# Antibody Fv against a YheU family protein from Neptunomonas

Target, YheU family protein (possibly one domain of it): MIVPIESISAEALEGLIEEFVTRDGTDYGYEETPLISRVEQVKKKLKNKEIVVLFNEATDEVNLVLSERLKG

Starting binder, an antibody Fv, numbered sequentially along each chain: VH: QVQLVQSGAEVKKPGSSVKVSCKTSGGTFTNPYSNWVRQAPGQGPEWMGRVNPYSGSTNYAQKFQGRITITADKSTSTAYMELSSLTSEDTAIYYCARRSDDEGIRGLYYWGQGTLVTVSS VL: QSVLTQPPSASGTPGQRVTISCSGSSSNIGLMGANWYQHLPGTAPKLLMSSNNERPSGVPARFSGSKSGTSASLAISGLRSEDEADYYCASIDLHHLERVFGGGTKLTVL

In silico complex, binder last:
């Protein structure tokens, strides 16, 4: 289930964003985009719906996912 | 047959901590989370948090953040909930609970027998 | 106090239909629907209804649930004396990513 981002508190959404960027951040080796910049990129993608908040009804987990992965 | 069996009742002084255990037997689960819910006298239940025993991942209710630690020991199929800095407001029955694997059943289906924790001076 | 709001009491006579209301918000019942628990003193809560109107195995068909907007309702038809209990609505609140409960309704069978 896709969750409207306006339904989530700012604190909860920030936590999801930080988890998302931390999970992905090691893929680029030693030179990394600053955390603050990566967080702002994710916020922009959430607003334009390139990233959505997904509630997994089977596992009760809430995650950020790329919208392109939901297309199949 | 799935059973959740909890540790026995406890009497605690203000400022101390309590650790309640919950052993699961009789099944395997697709939804891994062990949930903790308490109910104080005259009040509705409160969800406290959960743990995934395979990953160790936790989520805590905002009310308990900073005072609660939920852990699991997969080798014994036992989850633990520890609550620190107890006050008389923490006097309640504490339950562990889990979903069934039925995706249409989102509520907590399996419950432990409850553990009464009394906090008094 | 409780995130979800229920009347503190309800009553009926045997054979009647009673309903118990539960008021939530767009971030909980509105998006996630409601679950209902029956609670008898000295026992653990029993899941009575999930996802508004899904009955777990073993729950009699005289129990039914519904949702309208951000509110939910539990209906008990053919009321019986053994239905005298506390009833709690519950949901998942996506605002704080938590499970939430109502304060409960004490049902008395007259």
């Amino acid at each position: 289930m896709i969750v409207p981002i306006e339904s989530i508190s700012a604190e909860a959404l920030e936590g999801l964003i930080e988890e998302f960027v931390t999970r992905d951040g090691t893929d680029y080796g030693y030179e990394e985009t600053p955390l603050i910049s990566r967080v702002e990129q994710v916020k922009k993608k959430l607003k334009n719906k390139e990233i959505v908040v997904l509630f997994n009804e089977a596992t009760d987990e809430v995650n950020l996912v790329l919208s392109e992965r939901l297309k199949g | 047959q799935v059973q959740l069996v909890q540790s026995g009742a406890e009497v605690k002084k203000p400022g101390s901590s309590v650790k309640v255990s919950c052993k699961t037997s009789g099944g395997t689960f697709t939804n891994p989370y062990s949930n903790w819910v308490r109910q104080a006298p005259g009040q509705g239940p409160e969800w406290m948090g959960r743990v995934n025993p395979y990953s160790g991942s936790t989520n805590y209710a905002q009310k308990f953040q900073g005072r609660i630690t939920i852990t699991a020991d997969k080798s014994t199929s036992t989850a633990y909930m520890e609550l620190s800095s107890l006050t008389s407001e923490d006097t309640a029955i504490y339950y562990c609970a889990r979903r069934s694997d039925d995706e249409g059943i989102r509520g907590l289906y399996y419950w432990g027998q409850g553990t009464l924790v009394t906090v008094s001076s | 106090q409780s995130v979800l709001t229920q009347p503190p009491s309800a009553s009926g006579t045997p054979g009647q239909r009673v309903t118990i209301s539960c008021s939530g918000s767009s971030s909980n019942i509105g998006l996630m629907g409601a679950n209902w628990y029956q609670h008898l003193p000295g026992t653990a809560p029993k899941l009575l209804m999930s996802s508004n109107n899904e009955r777990p195995s073993g729950v009699p068909a005289r129990f039914s649930g519904s949702k309208s907007g951000t509110s939910a309702s539990l209906a008990i038809s053919g009321l019986r004396s053994e239905d005298e209990a506390d009833y709690y609505c519950a949901s998942i609140d996506l605002h704080h990513l938590e499970r939430v409960f109502g304060g409960g309704t004490k049902l008395t069978v007259l």

Every structure and every change in binding described here is a computational model's prediction; none was measured in an experiment.

## CDR-H2 and the CDR-L3 leucine

The first variant combined heavy-chain arginine 50 to tyrosine (CDR-H2) with light-chain leucine 97 to valine (CDR-L3). Arg50's side chain hydrogen-bonded to the backbone of target Asp60 and lay against that residue. Leu97 sat among target Ala12, Leu16 and Val62. Predicted affinity diminished versus the baseline, so the starting design stood. Tyr50 made only slight contact with target Glu61, and Val97 kept Val62 alone. A likely reason is that valine was too short to fill the greasy pocket, while tyrosine gave up arginine's positive charge beside an acidic residue.

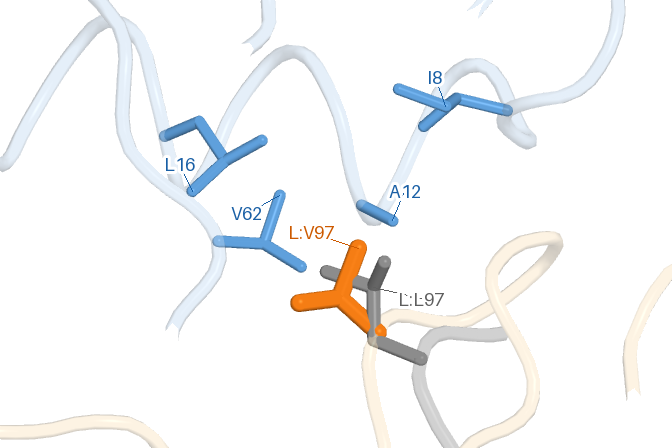
Light-chain leucine 97 to valine, with the old side chain in gray, the new one in orange and target Ile8, Ala12, Leu16 and Val62 in blue. Throughout, dashed lines are the polar contacts of just the one model drawn; some don't hold up in repeat predictions, and the text doesn't count them.

## Heavy-chain polar contacts and the CDR-L3 loop

The next variant paired heavy-chain arginine 106 to isoleucine (CDR-H3) with light-chain leucine 94 to glutamine (CDR-L3). Arg106 formed a salt bridge with target Glu57, and Leu94 touched target Val3. The predicted affinity trailed the baseline's by a wide margin, and the mutations were dropped. The model gave no trustworthy placement for this pair, so its new contacts cannot be read. Isoleucine cannot pair with an acid, and glutamine is a polar replacement beside a hydrophobic residue; either could have contributed.

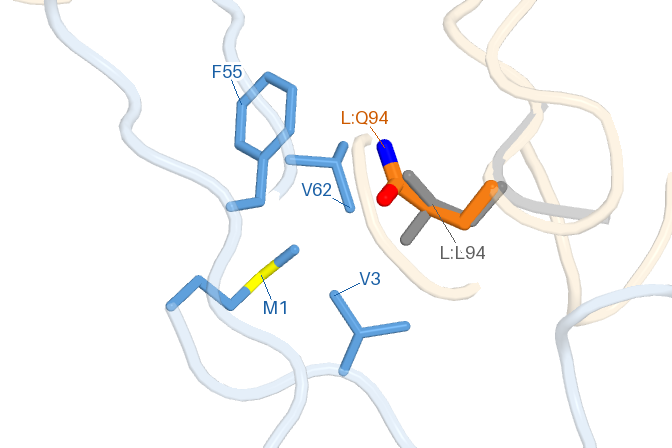
Light-chain leucine 94 to glutamine, laid onto the earlier design's pose, near target Met1, Val3, Phe55 and Val62.

Heavy-chain asparagine 31 to threonine (CDR-H1) was then tried with light-chain leucine 94 to aspartate. Asn31 hydrogen-bonded to the backbone of target Ala58 and to Asp60, and rested on Thr59; Leu94 still touched Val3. The pair was predicted to weaken binding severely, leaving the baseline unchanged. Again the modelled complex was too uncertain to yield contacts. Placing a charged aspartate in hydrophobic surroundings is a plausible cause, though the threonine was not tested separately.

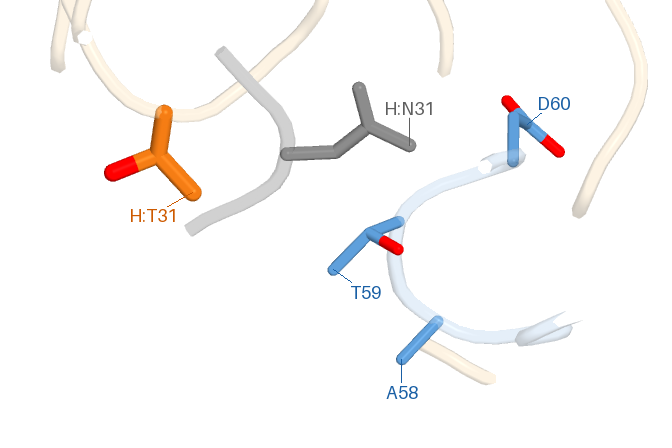
Heavy-chain asparagine 31 to threonine, laid onto the earlier design's pose, near target Ala58, Thr59 and Asp60.

Another variant carried heavy-chain arginine 99 to serine (CDR-H3) and light-chain histidine 95 to glycine (CDR-L3). Arg99 made a salt bridge with target Asp60 and hydrogen-bonded to the backbone of Glu57. His95 used both side chain and backbone to hydrogen-bond with target Ser7 and Ser9. The predicted consequence for complex formation was a large loss, and neither mutation was kept. No dependable pose emerged. Both replacements removed a side chain rich in contacts, which probably explains much of the loss without dividing it between them.

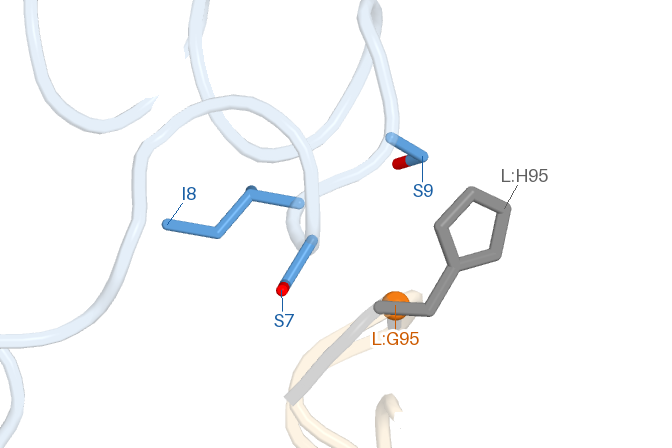
Light-chain histidine 95 to glycine, laid onto the earlier design's pose, near target Ser7, Ile8 and Ser9.

## CDR-H2 position 57 and CDR-L1

Here heavy-chain serine 57 to lysine (CDR-H2) was joined by light-chain methionine 32 to isoleucine (CDR-L1). Ser57 had no lasting contact with the target, whereas Met32 lay against target Met1 and Phe55. Adding the pair was predicted to make binding tighter, and both mutations entered the baseline. Lys57 formed salt bridges with target Glu19 and Glu61, Ile32 held the same two neighbors as methionine, and Arg106 gained closer contact with Glu57. The new charge pairing is the likelier source of the gain, although the mutations were not separated.

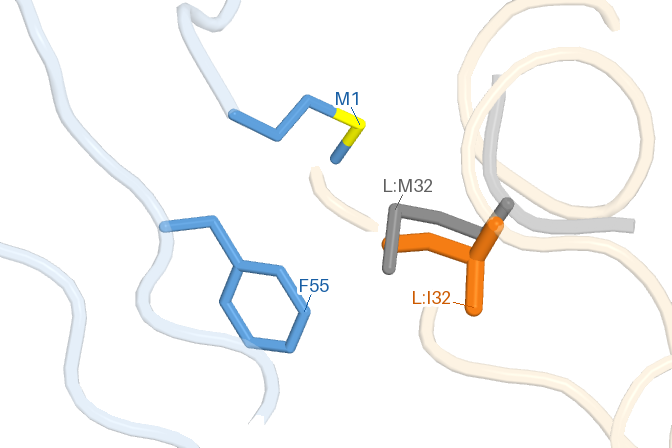
Light-chain methionine 32 to isoleucine beside target Met1 and Phe55.

On that baseline, heavy-chain arginine 106 to phenylalanine was combined with light-chain serine 27 to threonine (CDR-L1). Arg106 made both a salt bridge and close contact with target Glu57; Ser27 only grazed target Ser7. Predicted affinity diminished versus the baseline, which was retained. Phe106 found no stable partner, Thr27 contacted Ser7 more fully, and Lys57 lost its salt bridge with Glu61. The likely reason is that an uncharged aromatic ring could not replace arginine's pairing with an acid.

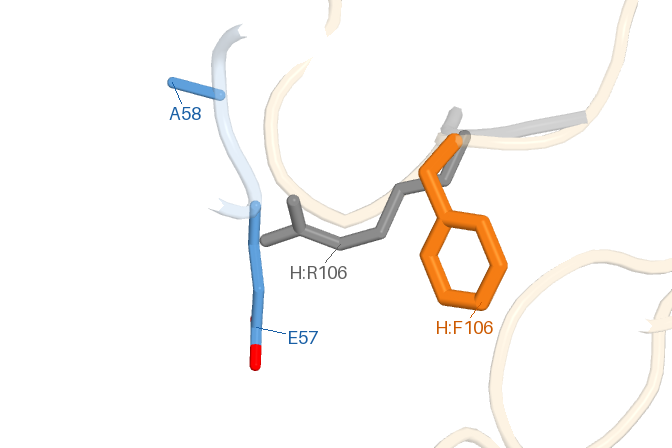
Heavy-chain arginine 106 to phenylalanine near target Glu57 and Ala58.

Two CDR-L3 mutations followed together: light-chain leucine 97 to asparagine and light-chain arginine 99 to lysine. Leu97 occupied the Ala12, Leu16 and Val62 pocket, and Arg99 formed a salt bridge with target Asp60. The affinity predicted for this pair trailed that of the baseline, so neither was adopted. Lys99 preserved the salt bridge, but Asn97 kept only Val62. Lys57 gained a hydrogen bond to target Asn63, and other small contacts appeared nearby. Polar asparagine in a hydrophobic pocket is the more probable weakness.

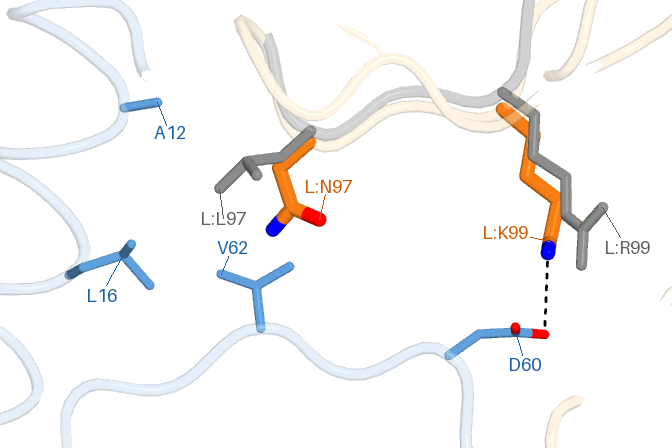
Light-chain leucine 97 to asparagine and arginine 99 to lysine, near target Ala12, Leu16, Asp60 and Val62.

## Position 33 and the acidic strand

This variant changed heavy-chain tyrosine 33 to glutamate (CDR-H1) and light-chain arginine 99 to glutamine. Tyr33 hydrogen-bonded to target Glu61 and lay against it; Arg99 still paired with Asp60. The two together were predicted to improve binding and became part of the baseline. Yet Glu33 placed like charge near Glu61, Gln99 held no stable contact, and Asn31 lost its contacts with Thr59 and Asp60. In return, heavy-chain Asn52 hydrogen-bonded to Glu61, and Lys57 gained contacts with Val62 and Asn63. These contacts do not clearly explain the gain.

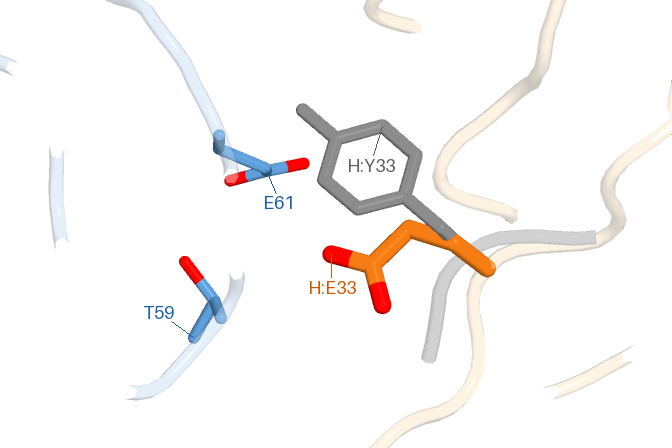
Heavy-chain tyrosine 33 to glutamate, with the old binder laid onto the new pose, near target Thr59 and Glu61.

Heavy-chain arginine 106 to lysine came next, alongside light-chain leucine 97 to lysine. In the updated baseline, Arg106 formed a salt bridge with target Asp60, and Leu97 reached Ile8 as well as Ala12, Leu16 and Val62. The predicted result for complex formation was a large loss, and both were discarded. The model could not place the complex reliably. Burying a charged lysine in the hydrophobic pocket is a likely problem; the Arg106 replacement at least kept its positive charge.

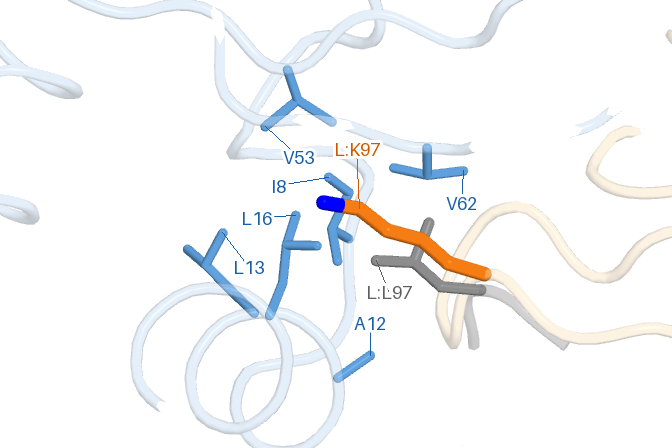
Light-chain leucine 97 to lysine, laid onto the earlier design's pose, near target Ile8, Ala12, Leu13, Leu16, Val53 and Val62.

Heavy-chain arginine 99 to leucine was tested with light-chain histidine 96 to tyrosine (CDR-L3). Arg99 made a salt bridge with target Asp60 and hydrogen-bonded to the backbones of Ala58 and Thr59, while His96 brushed Ser9 and Ala12. Adding these mutations was predicted to make binding far weaker, and the baseline remained. Its pose was too uncertain to interpret. Leucine's inability to replace arginine's charge offers a reasonable explanation, but tyrosine 96 may have contributed.

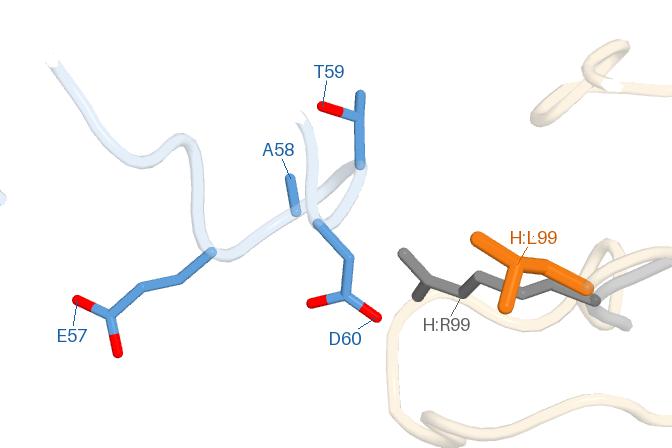
Heavy-chain arginine 99 to leucine, laid onto the earlier design's pose, near target Glu57, Ala58, Thr59 and Asp60.

Light-chain histidine 95 to asparagine was paired with light-chain leucine 97 to isoleucine. His95 hydrogen-bonded with Ser7 and Ser9, and Leu97 filled the pocket from Ile8 to Val62. Predicted affinity fell far below the baseline, so both original residues stayed. Asn95 retained hydrogen bonds to both serines, and Ile97 lost only Ile8. Farther away, Glu33 and Asn52 lost their contacts with Glu61. The surviving local contacts do not account for so large a drop.

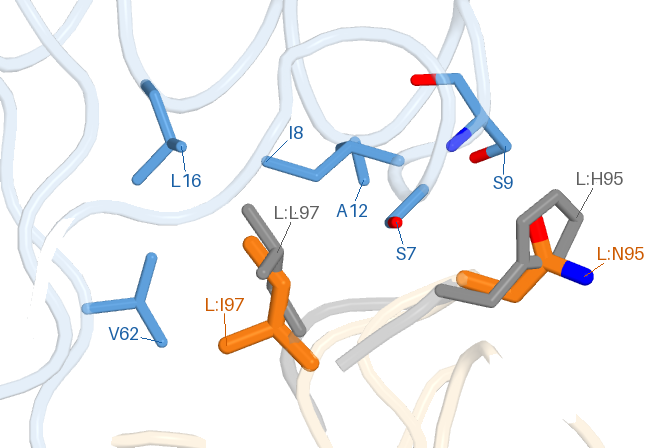
Light-chain histidine 95 to asparagine and leucine 97 to isoleucine, near target Ser7, Ile8, Ser9, Ala12, Leu16 and Val62.

Two heavy-chain mutations were then combined: glutamate 33 to arginine and arginine 106 to asparagine. Glu33 lay against like-charged target Glu61, and Arg106 paired with Asp60. The predicted affinity trailed the baseline's by a large margin, and neither change was carried forward. No pose was secure enough to give contacts. Arginine 33 might have been expected to suit Glu61, so loss of the charge at 106 is one possible cause, not a demonstrated one.

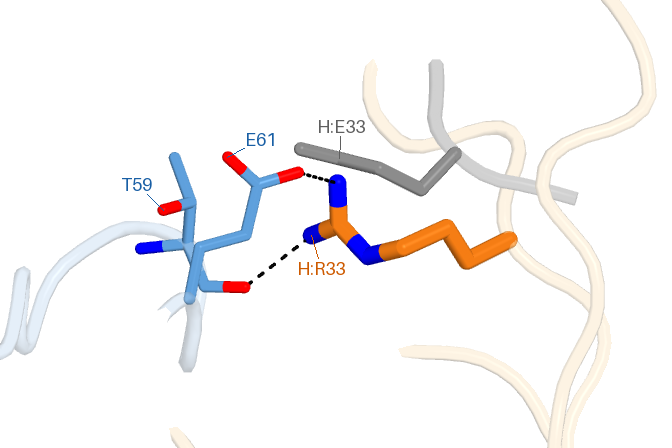
Heavy-chain glutamate 33 to arginine near target Thr59 and Glu61.

## Position 94 and the Met1–Phe55 patch

Heavy-chain glutamate 33 to tyrosine, restoring the starting residue, accompanied light-chain leucine 94 to phenylalanine. Glu33 still faced Glu61, and Leu94 touched target Val3 and Phe55. The pair was predicted to improve binding, and both mutations joined the baseline. Tyr33 hydrogen-bonded to Glu61, Phe94 added Met1 to its contacts, and Asn31 recovered hydrogen bonds to the backbones of Ala58 and Thr59. Asn52 lost its bond to Glu61. Relief of like charge and a larger hydrophobic ring both offer plausible reasons.

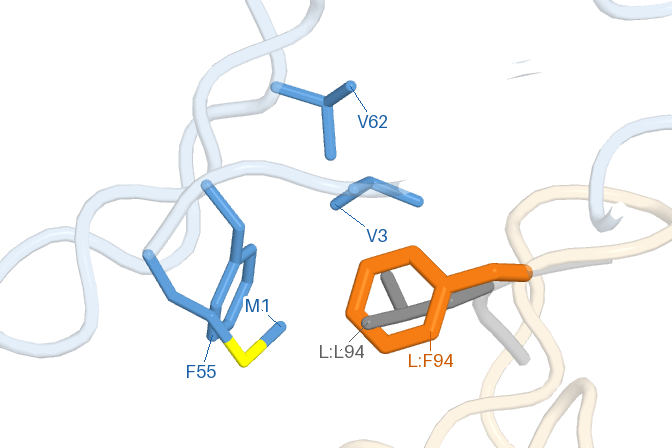
Light-chain leucine 94 to phenylalanine near target Met1, Val3, Phe55 and Val62.

Heavy-chain arginine 50 to glutamine was joined with light-chain phenylalanine 94 to isoleucine. Arg50 hydrogen-bonded to the backbone of Asp60, and Phe94 covered Met1, Val3 and Phe55. The predicted consequence was a large loss of binding, so the baseline held. Gln50 had no stable contact, Ile94 lost Met1, and Lys57 lost its salt bridge with Glu19. Removing arginine's charge near Asp60 probably mattered, with the smaller side chain at 94 a possible contributor.

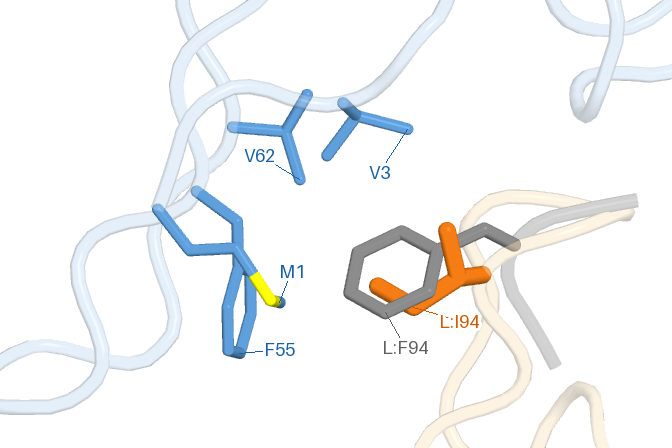
Light-chain phenylalanine 94 to isoleucine near target Met1, Val3, Phe55 and Val62.

Next came light-chain isoleucine 32 to leucine and phenylalanine 94 to methionine. Ile32 touched Met1, Phe55 and Glu57; Phe94 covered Met1, Val3 and Phe55. Adding both was predicted to make binding weaker, and neither was retained. Leu32 lost Glu57, while Met94 exchanged Met1 for Val62. Loss of the aromatic ring may have contributed, but the contact changes were modest.

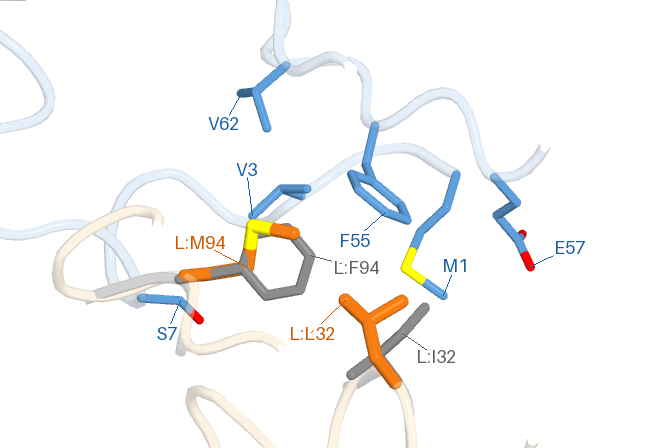
Light-chain isoleucine 32 to leucine and phenylalanine 94 to methionine, near target Met1, Val3, Ser7, Phe55, Glu57 and Val62.

Light-chain isoleucine 32 to proline was combined with light-chain leucine 97 to histidine. Ile32 had the same three neighbors, and Leu97 contacted Ala12, Leu16 and Val62. Predicted affinity diminished versus the baseline, which remained in place. Pro32 only grazed Met1, and His97 kept Val62 alone, despite a new hydrogen bond from His96 to Ser9. Reduced hydrophobic contact at both positions is the likely reason.

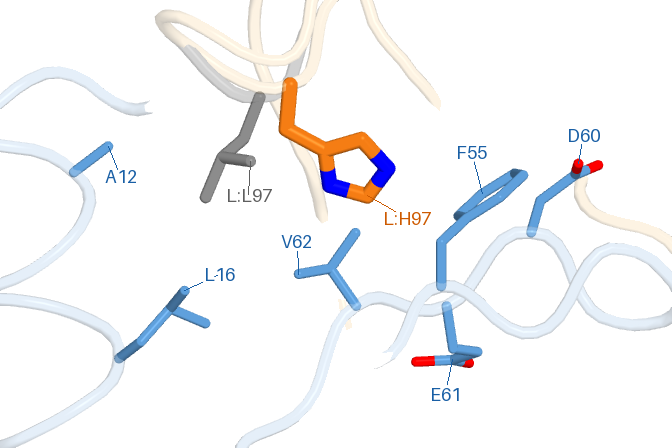
Light-chain leucine 97 to histidine near target Ala12, Leu16, Phe55, Asp60, Glu61 and Val62.

Heavy-chain arginine 99 to serine and arginine 106 to serine were made together. Arg99 paired with Asp60 and hydrogen-bonded to the backbone of Glu57; Arg106 paired with Glu57. The predicted affinity trailed the baseline's by far, and both arginines were kept. Ser99 barely reached Asp60, Ser106 reached nothing steadily, and Asn31 lost its hydrogen bond to Ala58. Loss of two positive charges facing acidic residues is the likely cause.

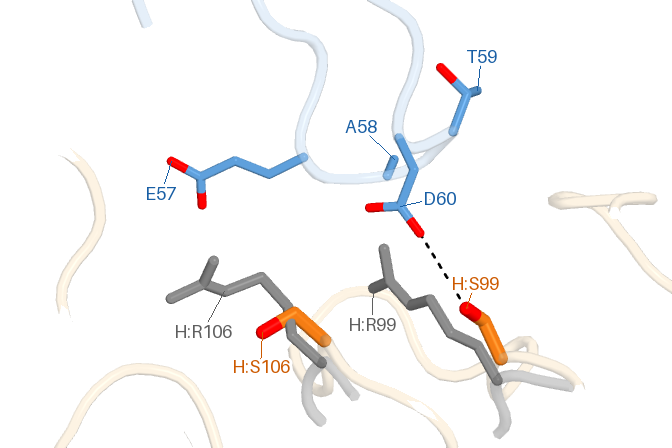
Heavy-chain arginine 99 to serine and arginine 106 to serine, near target Glu57, Ala58, Thr59 and Asp60.

## The design that emerged

The best design was the baseline set by the tyrosine 33 and phenylalanine 94 variant, with binding predicted to be far stronger than the start's. It differs by heavy-chain Lys57 and light-chain Ile32, Phe94 and Gln99.

Final binder: VH: QVQLVQSGAEVKKPGSSVKVSCKTSGGTFTNPYSNWVRQAPGQGPEWMGRVNPYSGKTNYAQKFQGRITITADKSTSTAYMELSSLTSEDTAIYYCARRSDDEGIRGLYYWGQGTLVTVSS VL: QSVLTQPPSASGTPGQRVTISCSGSSSNIGLIGANWYQHLPGTAPKLLMSSNNERPSGVPARFSGSKSGTSASLAISGLRSEDEADYYCASIDFHHLEQVFGGGTKLTVL

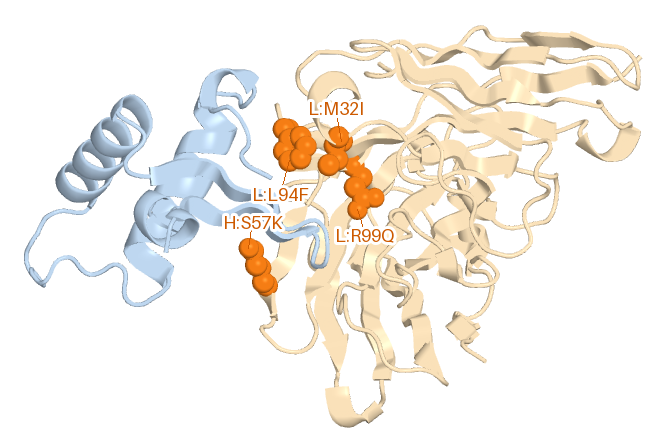
The whole final complex, with the target in pale blue, the binder in pale orange and the side chains that differ from the start as orange spheres.

## What this target wants from a binder

The predictions favor positive charge on the heavy chain, facing target Glu57, Asp60, Glu61 and Glu19. Arginine was the best residue tried at 50, 99 and 106, and lysine at 57 accompanied a gain. Uncharged replacements at the three arginines always came with losses, though always beside another mutation. Lysine at 106 also failed, but with a lysine at light-chain 97. Position 33 is less settled: tyrosine and glutamate each appeared in improved variants.

On the light chain, the predictions favor leucine at 97, in the pocket of Ala12, Leu16 and Val62; valine, isoleucine, asparagine, histidine and lysine all accompanied losses. Position 94 favors a large hydrophobic side chain, best as phenylalanine, against Met1, Val3 and Phe55; polar or acidic residues there are best avoided. Isoleucine suits 32 better than leucine or proline in the pairs tried, and histidine at 95 is worth keeping beside Ser7 and Ser9. The Arg99 salt bridge seems dispensable, since glutamine there was part of a gain. Because every variant carried two mutations, single changes would be the most useful next test.